The target is small ribosomal subunit protein bS20 from unclassified Elusimicrobiota.

Target sequence: MAKLKTGRHTSAIKENRKAEKRASHNRWILKRIRLAAKKVEAAISQKNAAEAKKLLPHCFSEWDKAAGSGLIHKNAASRKKARLSAKIHHLVPA

Starting minibinder, the initial reference: SEREMDDFIGDIKWNLIVGKPPDAMRNLEEAFRRFRGMRPDFREHLRSLLKLVRNLMEIVDSEEELRELREIEREIERILRELQ

The two are predicted to dock like this:
């Protein structure tokens, strides 16, 4: 008699649902970073240092979430945050 | 150096994410010129960039940006082949 596969089918279905939730979550994280990063870049393009500084904490929070999920490297996230903060600090209003 | 390479890669990723693919392409080409001699580390960074580009292609709305991302995908693949 062939081995019952009911548990294996259930396990495979469960694993597929987990994989799709992770992929959907990763896409959602990426969309959130992108939106936050675009706002910061728009403020930088307008030479609006105050607005860029105001937007930065949220952008960094989303960036940290991406690093925690493995979408970006943790060290690259830390280096970029420091360099972006310095760039904004040196903005000269137009 | 590894720190300088991390900074370049971070800038490429930022420009990809904010929707500036031409700037990311310029950054990528400069990174290739600077870091081609650091093959194991540079290749690993390029594979990470390729994954990011492919993920971005799944979420961007603009046909122009999608075309630009596909060009960057092809350039990363070309550089990876050259660094074999």
């Amino acid at each position: 008699m062939a081995k019952l596969k009911t548990g294996r089918h259930t396990s495979a279905i469960k694993e597929n649902r987990k994989a799709e939730k992770r992929a959907s979550h990763n896409r959602w994280i990426l969309k959130r970073i992108r939106l936050a990063a675009k706002k910061v870049e728009a403020a930088i393009s307008q030479k609006n240092a105050a607005e860029a500084k105001k937007l930065l904490p949220h952008c960094f929070s989303e960036w940290d979430k991406a690093a925690g999920s493995g979408l970006i490297h943790k060290n690259a996230a830390s280096r970029k945050k420091a360099r972006l903060s310095a760039k904004i600090h040196h903005l000269v209003p137009a | 150096s590894e720190r300088e390479m991390d900074d370049f890669i971070g800038d490429i990723k930022w420009n990809l994410i904010v929707g500036k693919p031409p700037d990311a392409m310029r950054n990528l080409e400069e990174a290739f010129r600077r870091f081609r001699g650091m093959r194991p580390d540079f290749r690993e960074h390029l594979r990470s960039l390729l994954k990011l580009v492919r993920n971005l292609m799944e979420i961007v709305d603009s046909e122009e940006e999608l075309r630009e991302l596909r060009e960057i995908e092809r350039e990363i693949e070309r550089i990876l082949r050259e660094l074999q």

All structures and binding effects described here are computed predictions, and none has been tested by experiment.

What does N55E, in the binder's third helix, do to affinity for the target? It leaves predicted affinity about the same. Asn55 only grazes the target's Leu30 and Leu71, whereas Glu55 forms a salt bridge with target Arg27. The new charge pair may only repay the cost of shedding water, and the reference keeps Asn55.

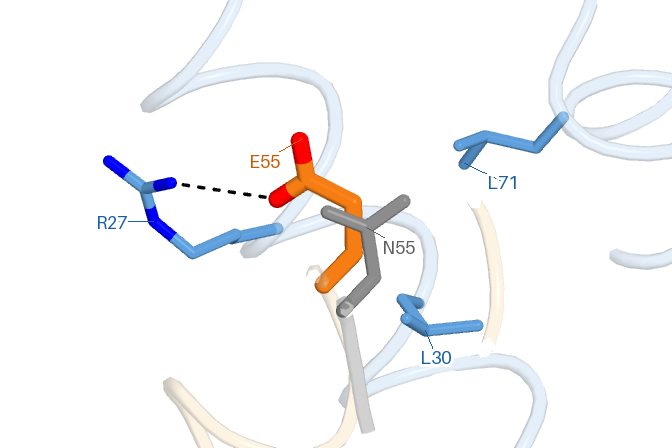
N55E, with the old side chain gray, the new one orange, and target Arg27, Leu30 and Leu71 blue. Dashes in these pictures mark polar contacts in a single prediction; some don't hold up in repeat predictions, and the text doesn't count them.

How does S48T, also in the third helix, affect the bound state? The modelled bound state is stabilised. Ser48 has no lasting contact with the target, while Thr48 brushes its loop residues Gly70 and Leu71, and binder Trp14 gains contact with target Phe60. The added methyl group may improve the fit, though such light contact hardly explains the gain. This mutant becomes the reference.

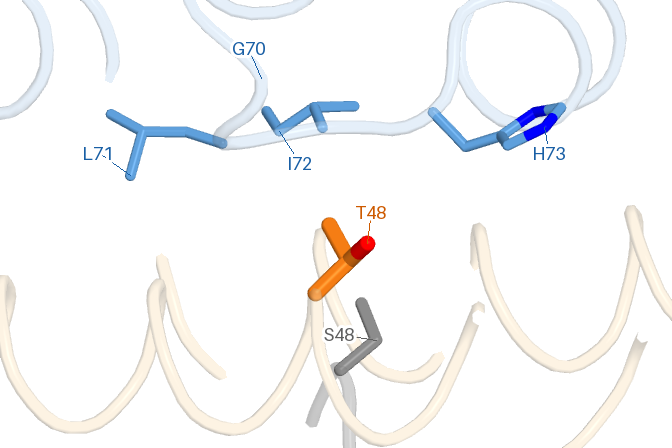
S48T beside target Gly70, Leu71, Ile72 and His73.

Is E58G likely to make the binder stickier toward the target? No, it is predicted to be far less sticky. Glu58 rests against target Arg27, which glycine scarcely reaches. Binder Trp14 and Val18 lose their packing against target Glu41, as does binder Ile17 against target Arg34, although other contacts appear. Glycine may loosen the third helix as well as removing a side chain, shifting the wider interface. Glu58 stays.

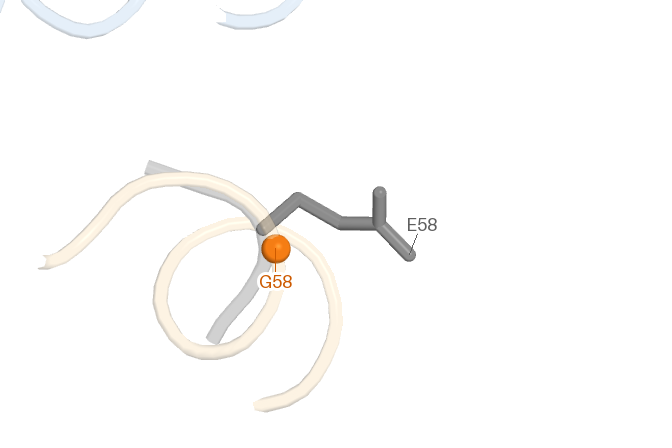
E58G, with the old binder overlaid on the new pose and no target residue near enough to draw.

What does K13M, in the binder's first helix, do to affinity? It raises predicted affinity greatly. Lys13 only skims the target's Trp63, Leu71, Ile72 and His73, but Met13 nestles against Trp63, Ile72, His73, Ala76 and Ala77. Binder Asp6 and Ile9 also gain contact with target Ala76. This largely nonpolar patch probably suits a flexible hydrophobic side chain better than a charge that is costly to bury. The reference now carries S48T and K13M.

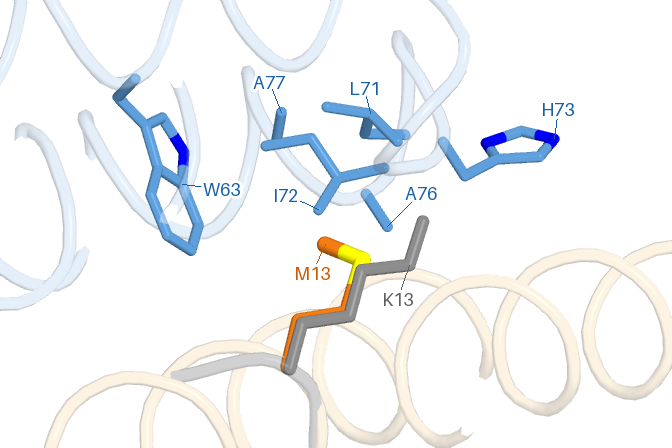
K13M among target Trp63, Leu71, Ile72, His73, Ala76 and Ala77.

How would you characterise the impact of H45Q on the bound state? Its computed stability is essentially unaltered. Histidine and glutamine at this third-helix position both lean on target His73, and the mutant adds contact between binder Leu52 and target Leu30. The ring appears dispensable when another polar side chain has similar reach. The reference retains His45.

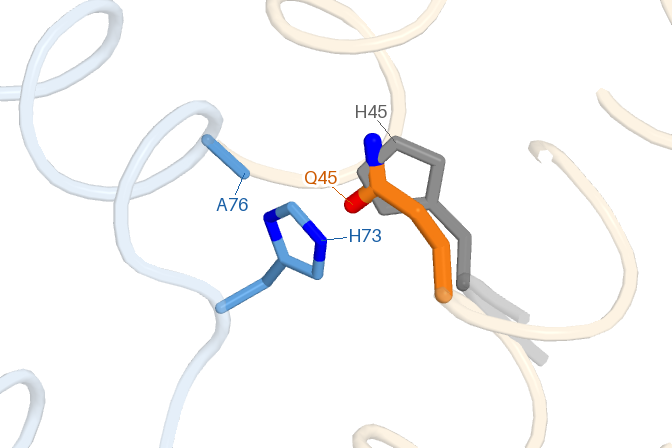
H45Q near target His73 and Ala76.

Is T48H likely to make the binder stickier? No, binding is predicted to stay about level. Thr48 now lies against both Ile72 and His73 of the target's loop, while His48 meets only His73. The larger ring may make up for the lost contact, but it offers no clear advantage, so Thr48 remains.

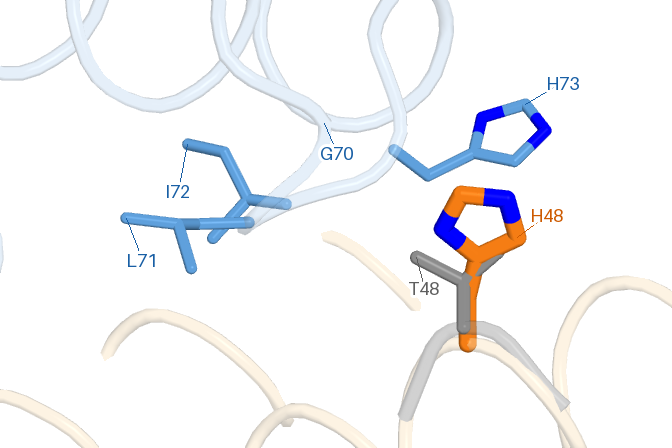
T48H alongside the target loop from Gly70 to His73.

What does R3D, near the start of the first helix, do to affinity? It leaves expected affinity roughly unchanged. Binder Arg3 lies against target Arg79, bringing like charges together. Asp3 keeps the contact and adds a salt bridge and a backbone hydrogen bond to that arginine. The chemistry looks more favourable, but water around a helix end may soften both repulsion and attraction. The substitution is not carried forward.

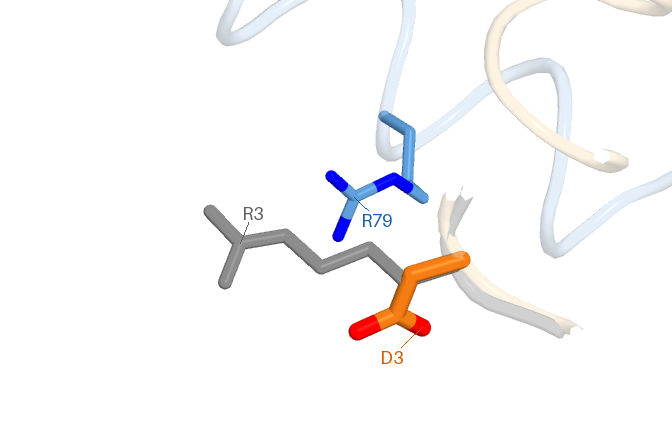
R3D next to target Arg79.

How does M13L affect the bound state? The modelled complex is about as stable as before. Leu13 keeps methionine's contacts with target Trp63, Ile72 and Ala76 but gives up His73 and Ala77. Binder Asp7 loses its salt bridge to target Arg83, while binder Leu52 reaches target Leu30. Covering the nonpolar heart of the patch seems to matter more than methionine's exact shape. Met13 stays in the reference.

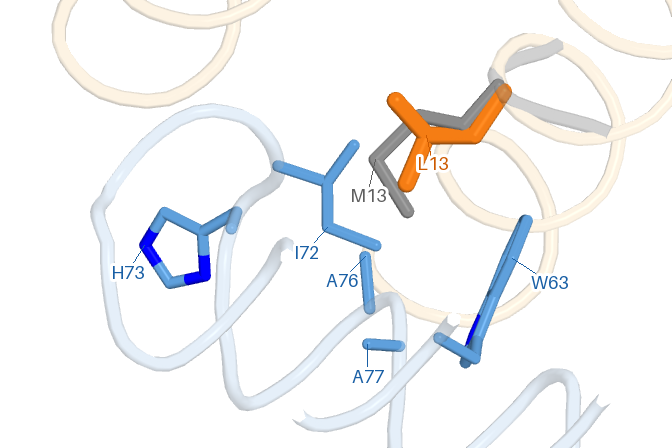
M13L with target Trp63, Ile72, His73, Ala76 and Ala77.

Would D6Y make the binder stickier toward the target? No, little change is predicted. From the first helix, Asp6 contacts target Asn75, Ala76 and Arg79. Tyrosine keeps these, reaches His73 and forms a hydrogen bond with Asn75. Losses elsewhere may offset this, as binder Met13 parts from target Ala77 and binder Leu56 from target Leu30. Asp6 is retained.

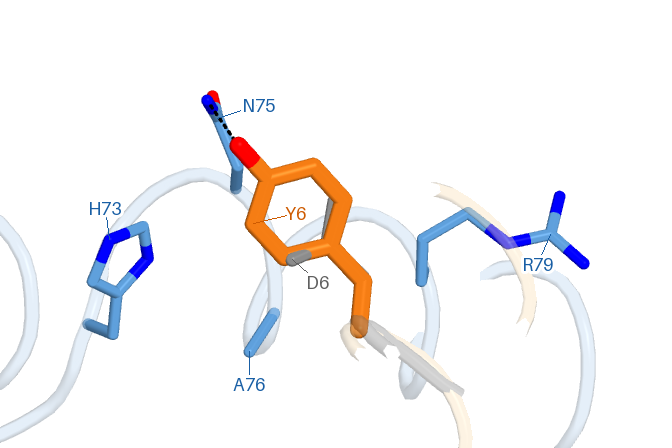
D6Y beside target His73, Asn75, Ala76 and Arg79.

What does I59W, in the third helix, do to affinity? Computed affinity hardly moves. Ile59 sits against target Arg27, Leu30 and Lys31, and tryptophan extends that footprint to Arg34. Binder Leu16 gains a backbone hydrogen bond to the same arginine, among other shifts, while binder Lys20 loses its packing against target Glu41. Extra bulk seems to be accommodated without being rewarded, and Ile59 stays.

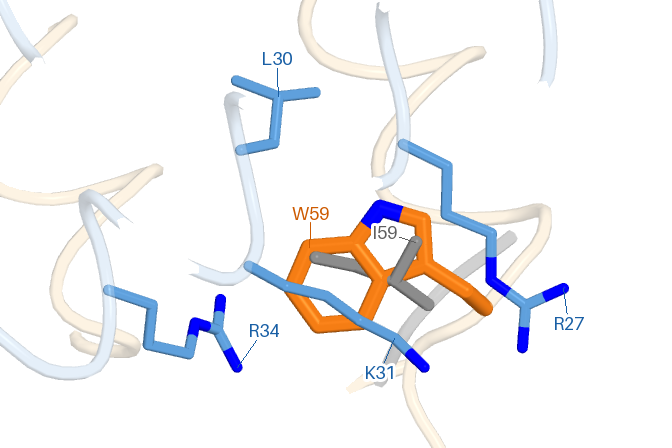
I59W against target Arg27, Leu30, Lys31 and Arg34.

How would you characterise the impact of L56I on the bound state? It is predicted to be practically unaltered. Both isomers touch target Leu30 from the binder's third helix, which suggests that this hydrophobic contact is indifferent to where the side chain branches. The reference keeps Leu56.

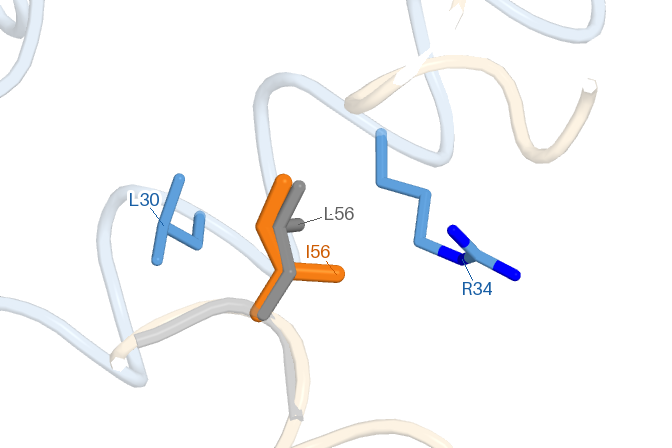
L56I near target Leu30 and Arg34.

Is I59V likely to make the binder stickier? No, it is expected to bind much as the reference does. The shorter valine still meets target Arg27 and Lys31 but no longer Leu30. Binder Leu56 and Glu58 pick up target Arg34 and Arg27 respectively, while binder Asp7 loses its salt bridge to target Arg83. Neighbours may compensate for the smaller side chain. Ile59 is kept.

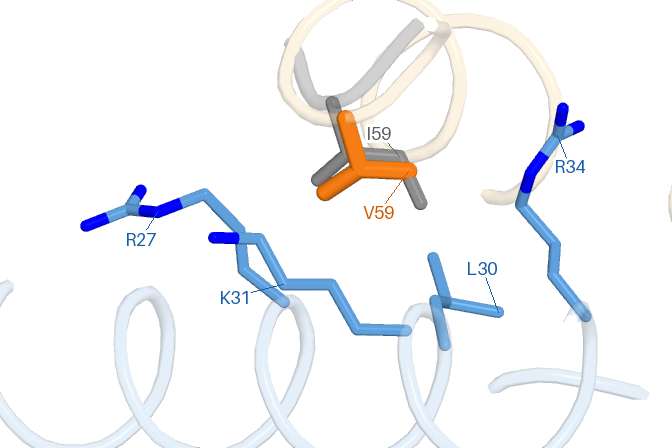
I59V with target Arg27, Leu30, Lys31 and Arg34.

What does V60I, in the loop after the third helix, do to affinity? It leaves modelled affinity about where it is. Val60 only just reaches target Arg34, and the longer isoleucine settles against it. The added surface is perhaps too small to matter, and Val60 remains.

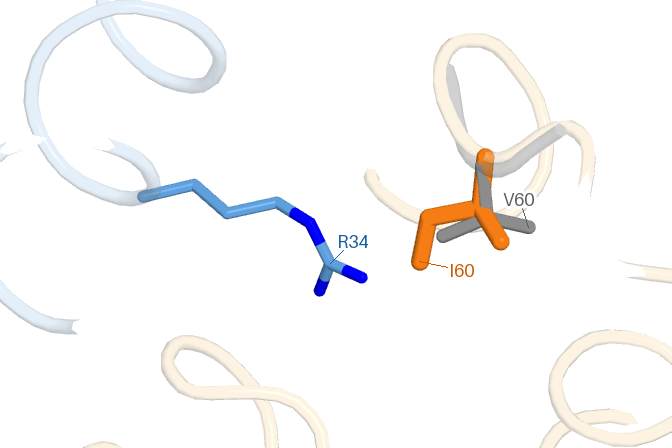
V60I next to target Arg34.

How does T48V affect the bound state? Its predicted stability is much the same. Valine replaces threonine's hydroxyl with a methyl group and preserves the contacts with target Ile72 and His73, so the hydroxyl appears unnecessary. Since histidine also serves, the position may simply need more bulk than serine offers. Thr48 stays.

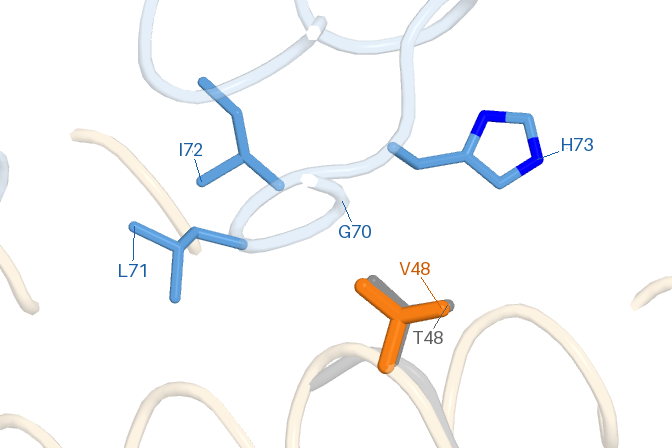
T48V beside target Gly70, Leu71, Ile72 and His73.

Would K20M, in the loop after the first helix, make the binder stickier? No, predicted binding is nearly unchanged. Lys20 lies along target Glu41 and forms a salt bridge with it, and methionine keeps only the packing. Binder Val18 gains a backbone hydrogen bond to target Lys38, while binder Leu56 leaves target Leu30. The salt bridge seems replaceable, though the reference keeps Lys20.

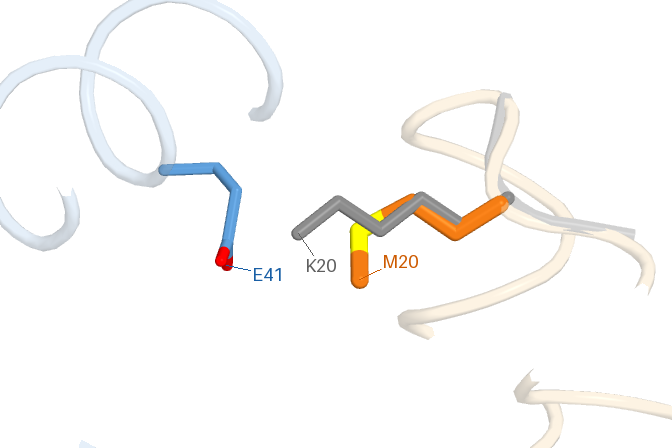
K20M near target Glu41.

What does D6L do to affinity for the target? It makes little difference to computed affinity. Leucine touches target Asn75, Ala76 and Arg79 just as aspartate does, and binder Leu56 loses contact with target Leu30. With acidic, aromatic and aliphatic residues faring alike, this position looks permissive. Asp6 remains.

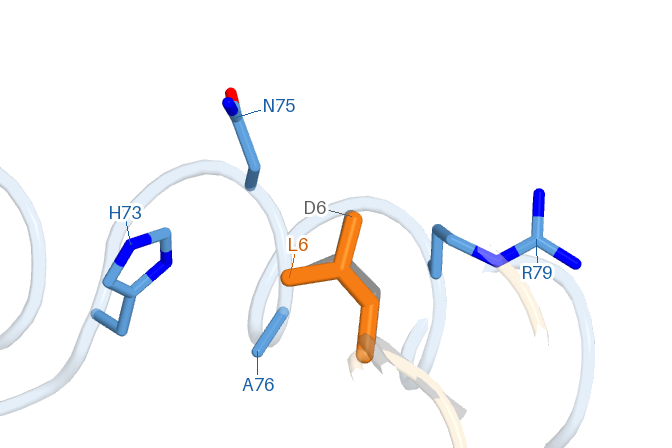
D6L alongside target His73, Asn75, Ala76 and Arg79.

How would you characterise the impact of L56M on the bound state? The modelled stability is largely unaltered. Methionine keeps leucine's contact with target Leu30 and stretches to Arg34. Among other adjustments, binder Trp14 takes over from Lys20 in packing against target Glu41. As with isoleucine, a nonpolar contact with target Leu30 seems sufficient, and Leu56 is retained.

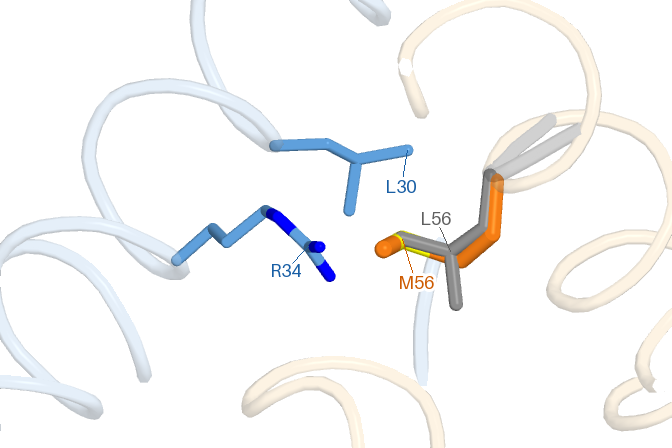
L56M with target Leu30 and Arg34.

Is R3E likely to make the binder stickier toward the target? No, it is predicted to be about equally sticky. Glu3 removes the like-charge pairing with target Arg79, stays against it and adds a backbone hydrogen bond, though no salt bridge. Binder Asp7 also settles against that arginine. Together with R3D, this suggests that charge at position 3 matters little. Arg3 stays.

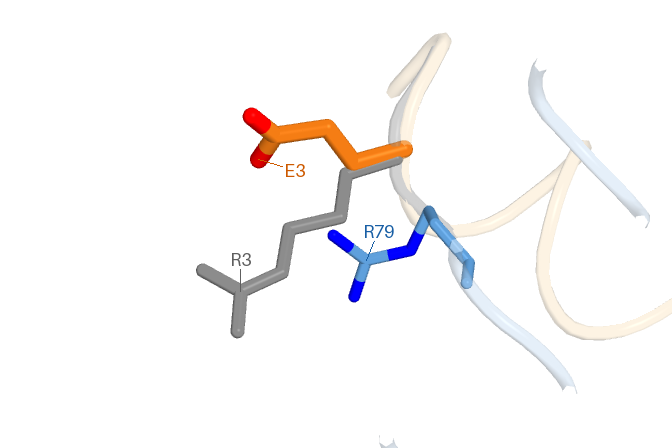
R3E beside target Arg79.

The best design overall carries S48T and K13M. It is predicted to bind far better than the starting design, and its interface is modelled with confidence.

Final sequence: SEREMDDFIGDIMWNLIVGKPPDAMRNLEEAFRRFRGMRPDFREHLRTLLKLVRNLMEIVDSEEELRELREIEREIERILRELQ

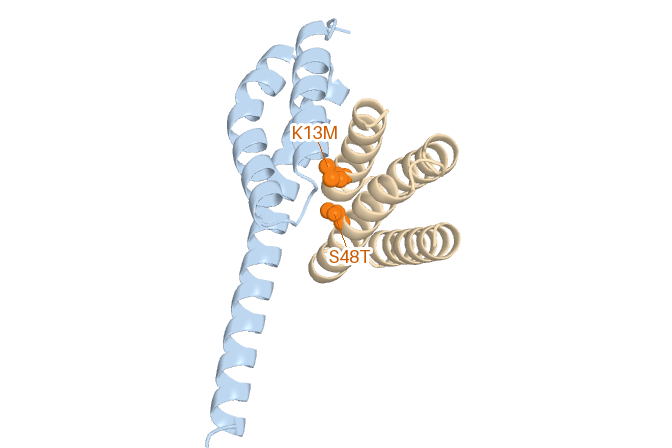
The whole final complex, with the target pale blue, the binder pale orange and the side chains that differ from the start as orange spheres.

Against this target, the predictions chiefly favour a hydrophobic side chain, methionine or leucine, at binder position 13, facing target Trp63, Ile72 and Ala76. At binder position 48, beside the target's loop, they favour threonine over serine, with valine and histidine doing about as well as threonine.

The binder's first helix carries much of the remaining modelled interface. Trp14 lies among target Ala37, Val40, Cys59, Trp63, Lys80 and Leu84 and forms a hydrogen bond with Glu41. Binder Ile17 meets target Ile33, Arg34 and Trp63, while binder Asp7 and Asp11 pair with the target's basic cluster of Arg79, Lys80 and Arg83. These contacts suggest keeping a large aromatic at 14, an aliphatic residue at 17 and acids at 7 and 11, although no mutant tests them.

Along the third helix, the predictions tolerate varied nonpolar side chains at positions 56 and 59, near target Leu30. They disfavour glycine at 58 and lysine at 13, and they give no clear reward for extra salt bridges from positions 3 or 55, or for added bulk at 6, 59 or 60.